# Reshaping a minibinder against a molybdenum cofactor guanylyltransferase

The target is a probable molybdenum cofactor guanylyltransferase from Epsilonproteobacteria bacterium 4484_20, possibly just one domain of the protein. The binder is a 64-residue minibinder.

Target sequence: MKHRMPAIIFAGGKSSRMGQDKALLPFGGFGTLAQYQYERLQKYFDEVYISTKEEKFDFKAPLIHDRYTVHSPLAGIVSVFETLKHDNVFILSVDAPFVDNSVITKLMEEDEAQYDTVIARTEDGLQPLCGIYKRSILTLAREQLQQNSHRLGYLLQQAKSHEVFFEDEMLFSNLNHLHEYEAACGQLT

Starting design: SYKIVSQEEMEKLAQKAAKAMKGRTEREQGYILLGFGLQFKEDMMSPEDIKKVLNRATEIVKAQ

Folding the sequences together gives this model.
């Protein structure tokens, strides 16, 4: 049974023009990492959206356009709640393909009505683009954005944030470091 | 509780992965293999069977 809470893939980070945008690299049997993330999350969520500043994908998916010129994930979160009517959303970075259903399930199990957010954490730190965000944070997020303060850590410090600990750092690795990818895959030959 | 996968099915999976890798750079082939490996792991294939399929896919591509 799929989660009714929508999943939002965050792909709106600034990339070099027509360069090596990792969201557009092939991944598995898919033409792009973005499509891989979209298709796999559809297995767990009734609704999956892609948050982006640019229409850059060669496949059909529901898009949420980041309405702000500033390049920060805070603006992306505000845009999600200004576009959607949902009270709760699951946010995942497009660059985190190792986050699996066990992570998602644990975050959902730890959610309670009093929390504004439920965010993954490892020994290395908080994973702000892997977690549940609720509409109750919108006033705080807008105020922070108006003050030109963009750190998600500050937002989460001001909100009723619940942090869920995961021991395995590799679950949250991203593809910015090619050797991390090679280590995770093991030997390709 | 790993999935039991026949040799015939493993060859079909390897051919599918190899088809996706054909004509790609070595770096892109790495991303393709990683994506298949993650999907096979979610499908409950054993680590040994995943390694066999991915290695076989690489052999198929090198032979072409």

The starting design meets the target mainly through its second helix. The binder's Arg24, Glu28, Tyr31, Ile32 and Phe36 lie along a target loop running from Leu25 to Gly29. Its Leu34 and Leu38 rest against the target's Phe27 and Phe98, and its Glu42 hydrogen bonds to the target's Tyr44.

All the structures and binding effects described here come from a prediction model, with no laboratory measurement behind them. Each variant adds one mutation to the best design so far and is compared with that design.

## E42R

The binder's Glu42, on the second helix, hydrogen bonds to the target's Tyr44. What happens when it becomes a positively charged arginine?

Result: The predicted effect is negative, and Glu42 stays. The model cannot place this variant with confidence, so there are no new contacts to read. The target's Arg40 is nearby, and charge repulsion is one possible cause.

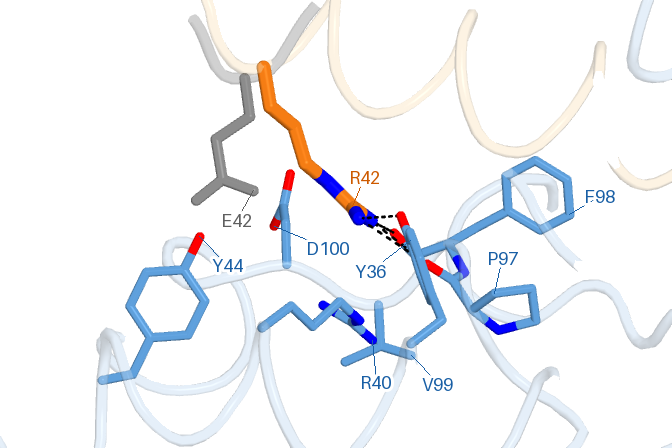
E42R near the target's Arg40, Tyr44 and Asp100, with the old side chain in gray, the new one in orange and target residues in blue. Here and below, any dashes link polar atoms that lie close in one sampled model; a bond that most other predictions lack is treated as absent in the text.

## E28V

Glu28, early in the binder's second helix, leans on the target's Pro26. How does a short, nonpolar valine compare?

Result: Predicted binding is about the same, and the mutation is not adopted. Val28 still touches Pro26, though the binder's Arg24 no longer does. The glutamate's charge seems to matter little here.

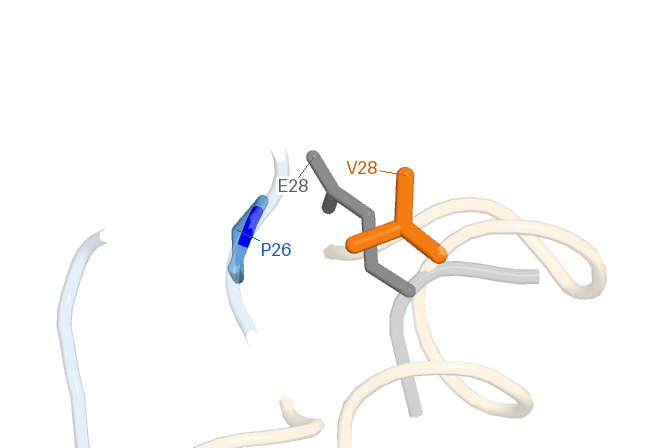
E28V beside the target's Pro26.

## R24H

Arg24 sits in the binder loop before the second helix and also rests on the target's Pro26. What does histidine do in its place?

Result: The predicted effect is positive, making this the best design so far. His24 touches the same proline, so the contacts alone do not explain the gain. A compact ring may settle against proline more readily than a long, flexible arginine.

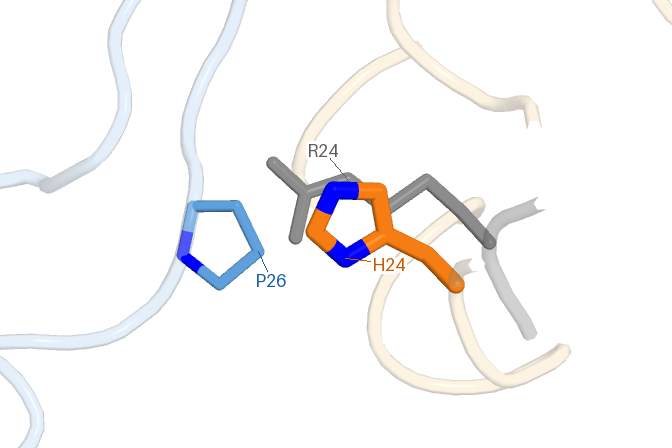
R24H beside the target's Pro26.

## L38K

The binder's Leu38, in the middle of the second helix, nestles against the target's Phe27, Pro97 and Phe98. How does lysine fare there?

Result: The predicted effect is strongly negative, and Leu38 stays. No reliable binding arrangement emerges. A charge among these nonpolar rings would probably give up its water and receive little in return.

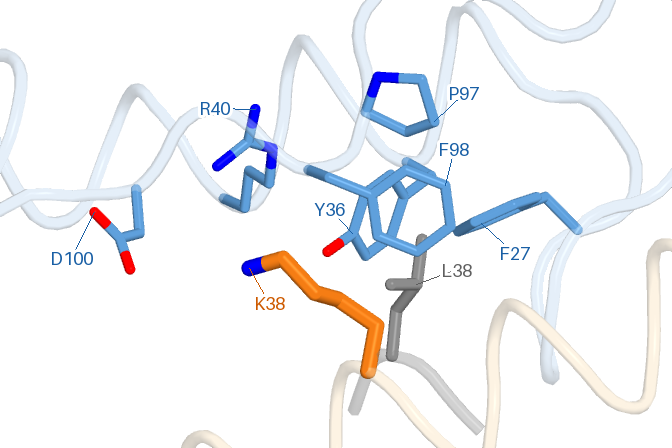
L38K with the target's Phe27, Pro97 and Phe98.

## D43E

Asp43, on the binder's second helix, has no consistent contact with the target. What comes of lengthening it to glutamate?

Result: The predicted effect is neutral, so Asp43 remains. Glu43 finds no lasting partner either, which likely explains the tie. The binder's Leu38 picks up a contact with the target's Leu188, without evident benefit.

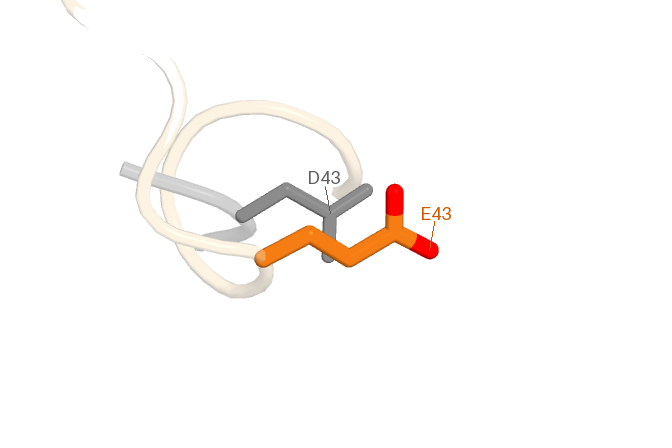
D43E, with no target residue close enough to be drawn.

## L34S

The binder's Leu34 lies on the second helix against the target's aromatic Phe27, Phe98 and Tyr181. What if it becomes a small, polar serine?

Result: The effect on predicted binding is negative, and leucine is retained. The binder shifts on the target. Ser34 still touches Phe27 and Tyr181, and its backbone hydrogen bonds to Tyr181, but it no longer reaches Phe98. The new bond apparently cannot replace leucine's nonpolar bulk.

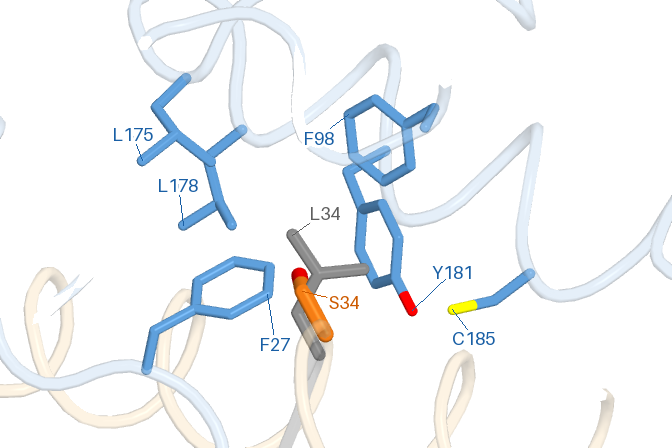
L34S among the target's Phe27, Phe98 and Tyr181.

## F36Q

Phe36, on the binder's second helix, covers the target's Gly28 and Gly29. What is the effect of glutamine here?

Result: The predicted effect is negative by a wide margin, so Phe36 stays. Gln36 touches Gly28 but loses Gly29. Elsewhere, the binder's Tyr31 makes a backbone hydrogen bond with Gly28 and its Glu42 presses against the target's Tyr44, but these do not compensate. Glycines leave their backbone exposed, and a flat ring probably covers it better than a flexible, polar chain.

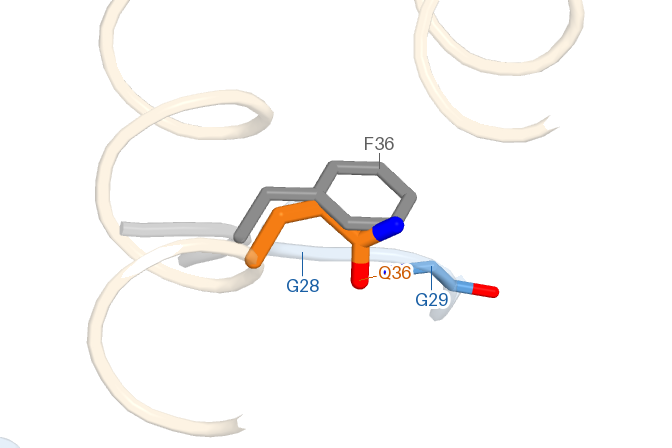
F36Q over the target's Gly28 and Gly29.

## K51R

Lys51, on the binder's third helix, hydrogen bonds to the backbone of the target's Leu188. How does arginine, with the same charge, compare?

Result: The predicted effect is negligible, and the design keeps Lys51. Arg51 gives up that bond and rests against the target's Thr189, as does the binder's Pro47. These contacts at the end of the target chain appear interchangeable.

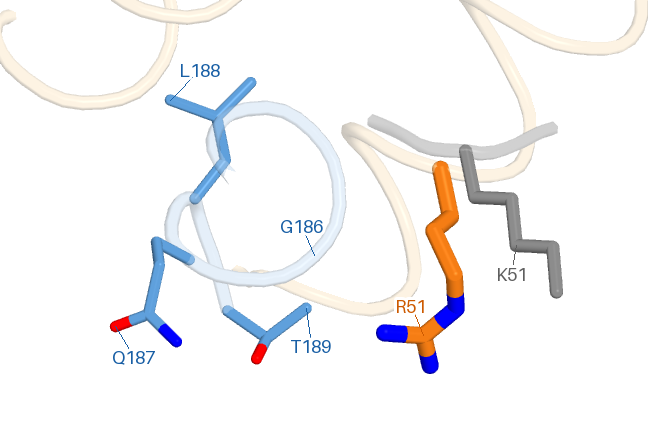
K51R near the target's Leu188 and Thr189.

## E42K

The binder's Glu42 is still hydrogen bonded to the target's Tyr44. What does lysine do at this position?

Result: A large negative effect is predicted, and Glu42 is kept. Lys42 also hydrogen bonds to Tyr44, so that contact does not explain the drop. Both arginine and lysine fare worse than glutamate, suggesting that positive charge is unwelcome near the target's Arg40 and Lys43.

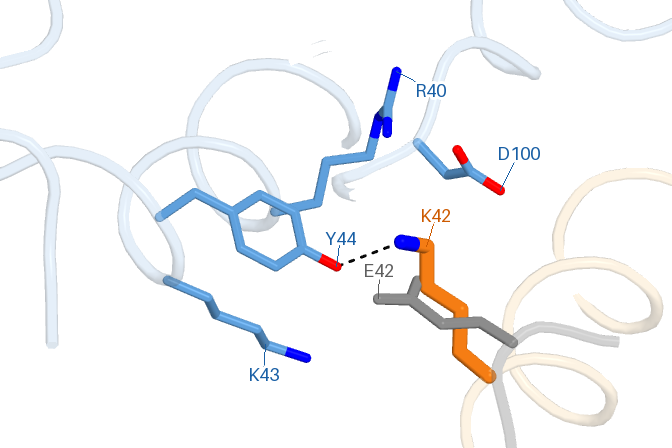
E42K with the target's Arg40, Lys43 and Tyr44.

## Q39K

Gln39, on the binder's second helix, lies against the target's Tyr36. What follows from swapping it for lysine?

Result: The predicted effect is negative, leaving Gln39 in place. Lys39 has no stable contact with the target. It may favor the surrounding water over a spot that suits a neutral amide.

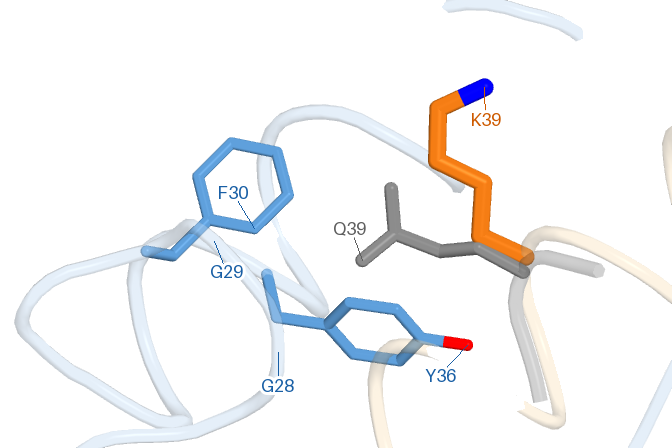
Q39K near the target's Gly28, Phe30 and Tyr36.

## L38V

The binder's Leu38 contacts the target's Phe27, Pro97 and Phe98. How does valine, also nonpolar but shorter, perform?

Result: Here the predicted effect is sharply negative, and leucine stays. Val38 keeps those partners and adds the target's Tyr36, while the binder's Glu42 gains a salt bridge to the target's Arg40. The contacts therefore do not account for the loss. Valine may fill the space less snugly, and its branching near the backbone suits helices less well. Together with the lysine variant, this suggests that both shape and nonpolar character matter.

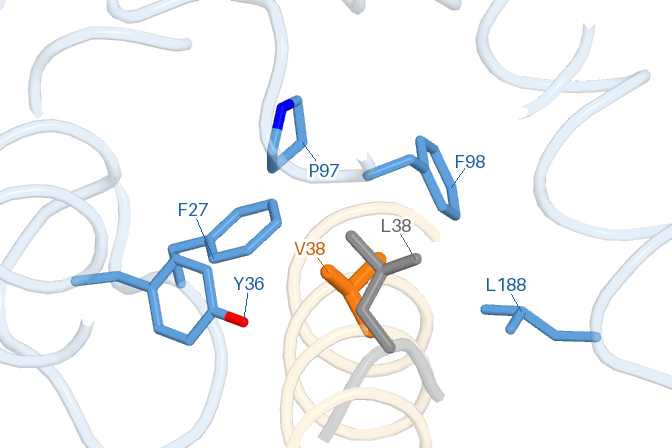
L38V with the target's Phe27, Tyr36, Pro97 and Phe98.

## F36D

The ring of the binder's Phe36 lies across the target's Gly28 and Gly29. What happens with a short, acidic aspartate?

Result: The predicted effect is heavily negative, and Phe36 is retained. The model finds no convincing placement for the binder. As with glutamine, losing the broad nonpolar cover over the glycines is a likely cause, and a charge beside backbone carbonyls could add to the cost.

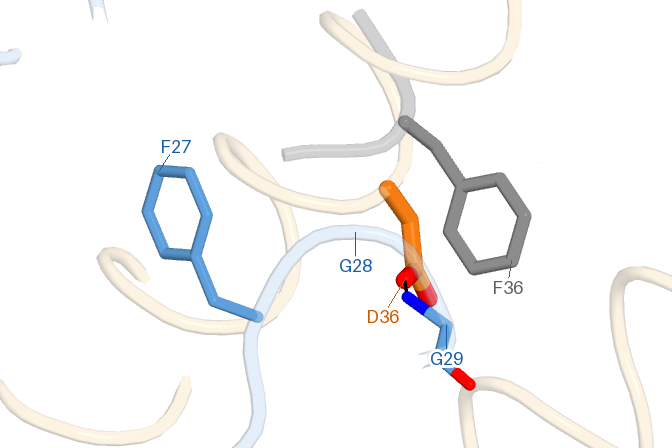
F36D near the target's Phe27, Gly28 and Gly29.

## I32H

Ile32, on the binder's second helix, touches the target's Pro26 and Gly28, and shares a backbone-to-backbone hydrogen bond with Gly28. What changes with histidine?

Result: The predicted effect is positive, and this variant, carrying both R24H and I32H, becomes the best design so far. His32 lies against the target's Pro26, Phe27 and Gly29 and hydrogen bonds to the backbone of Gly28 and Gly29.

Its neighbors gain contacts too. The binder's Tyr31 and Gln39 both hydrogen bond to the Gly28 backbone, and its Glu42 presses against the target's Tyr44. Histidine probably suits this exposed loop because it combines a flat face with hydrogen-bonding nitrogens, which isoleucine's side chain lacks.

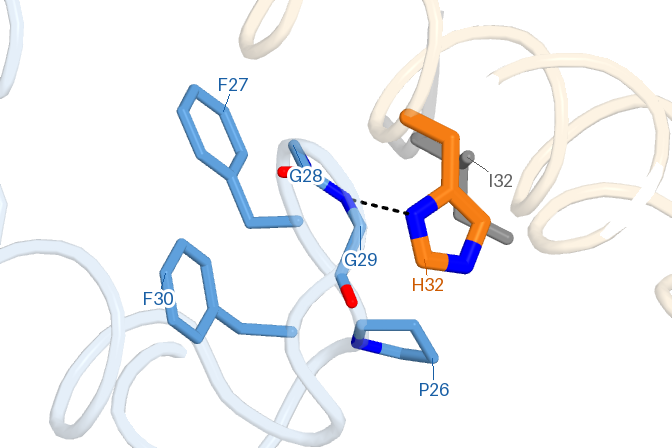
I32H along the target loop from Pro26 to Phe30.

## D43E with His32 present

The binder's Asp43 still has no regular partner on the target. How does glutamate compare in this updated design?

Result: The predicted effect is again neutral, and Asp43 stays. Glu43 makes no persistent contact, so this position seems to lie outside the working interface.

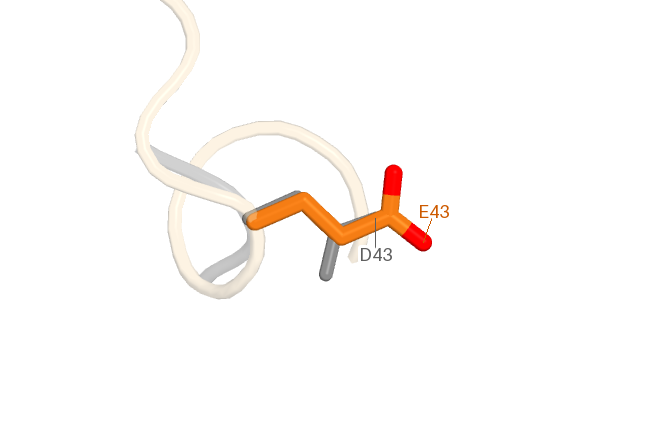
D43E, with no target residue near enough to appear.

## H32V

The binder's His32 touches the target's Pro26, Phe27 and Gly29 and hydrogen bonds to the backbone of Gly28 and Gly29. What does valine do here?

Result: The model predicts a negative effect, so His32 remains. Val32 has only the Pro26 contact and a backbone-to-backbone bond with Gly28. The contacts that the binder's Tyr31, Gln39 and Glu42 gained alongside histidine disappear. Both valine and isoleucine trail histidine, supporting the idea that a polar ring fits this loop better than a branched hydrocarbon.

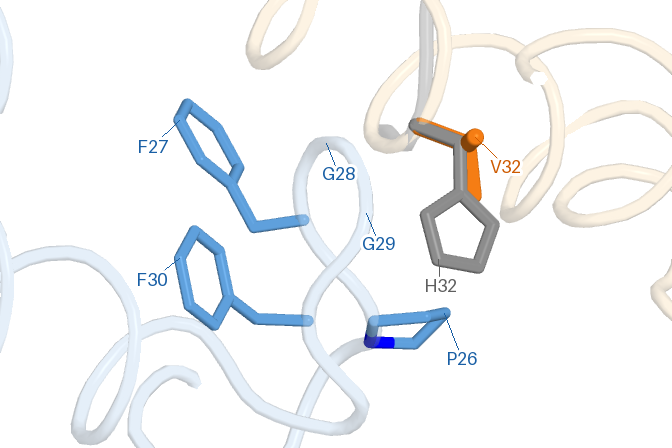
H32V along the target loop from Pro26 to Phe30.

## G35A

Gly35, in the middle of the binder's second helix, only grazes the target's Phe27, Gly28 and Tyr36. What does alanine's added methyl group do?

Result: The predicted effect is large and negative, and Gly35 stays. The binder can no longer be positioned with confidence. Alanine usually stabilizes helices, but here the helix probably passes so close to the target that even a methyl group holds it away.

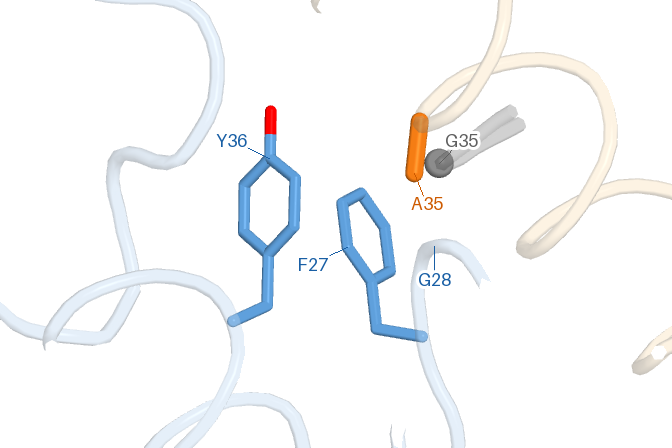
G35A facing the target's Phe27, Gly28 and Tyr36.

## The final design

The best design overall carries R24H and I32H. Its predicted binding is far better than that of the starting design, and the model is confident about its interface.

Final design: SYKIVSQEEMEKLAQKAAKAMKGHTEREQGYHLLGFGLQFKEDMMSPEDIKKVLNRATEIVKAQ

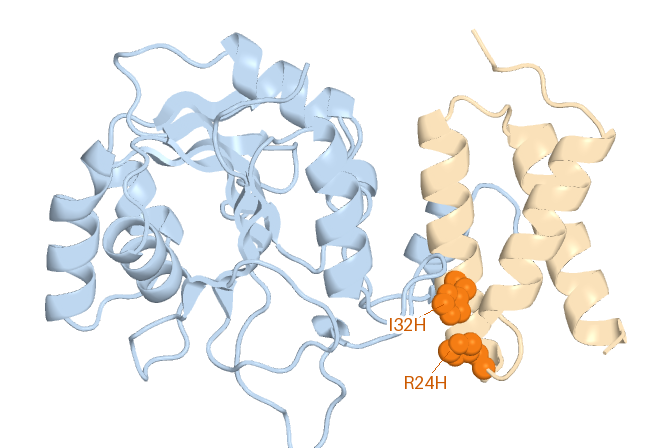
The whole final complex, with the target in pale blue, the binder in pale orange and the side chains changed from the start as orange spheres.

## What this target wants from a binder

The predictions favor a helix laid closely along the target loop from Leu25 to Gly29. On the binder, they favor histidine at position 32 to hydrogen bond with the loop's backbone, phenylalanine at 36 to cover its glycines, and glycine at 35, apparently to allow the close approach. Histidine is preferred to arginine at 24, beside the target's Pro26. The binder's Tyr31 also contacts the loop, though no variant tests it.

Against the nonpolar patch around the target's Phe27 and Phe98, the predictions favor leucine at binder positions 34 and 38. Further along the helix, they favor the binder's Gln39 against the target's Tyr36 and its Glu42 against the target's Tyr44. Binder positions 28, 43 and 51 tolerate the substitutions tried.

The changes to avoid, according to the predictions, are positive charge at binder positions 38, 39 and 42, smaller or polar replacements at 34, 36 and 38, branched nonpolar residues at 32, and added bulk at 35.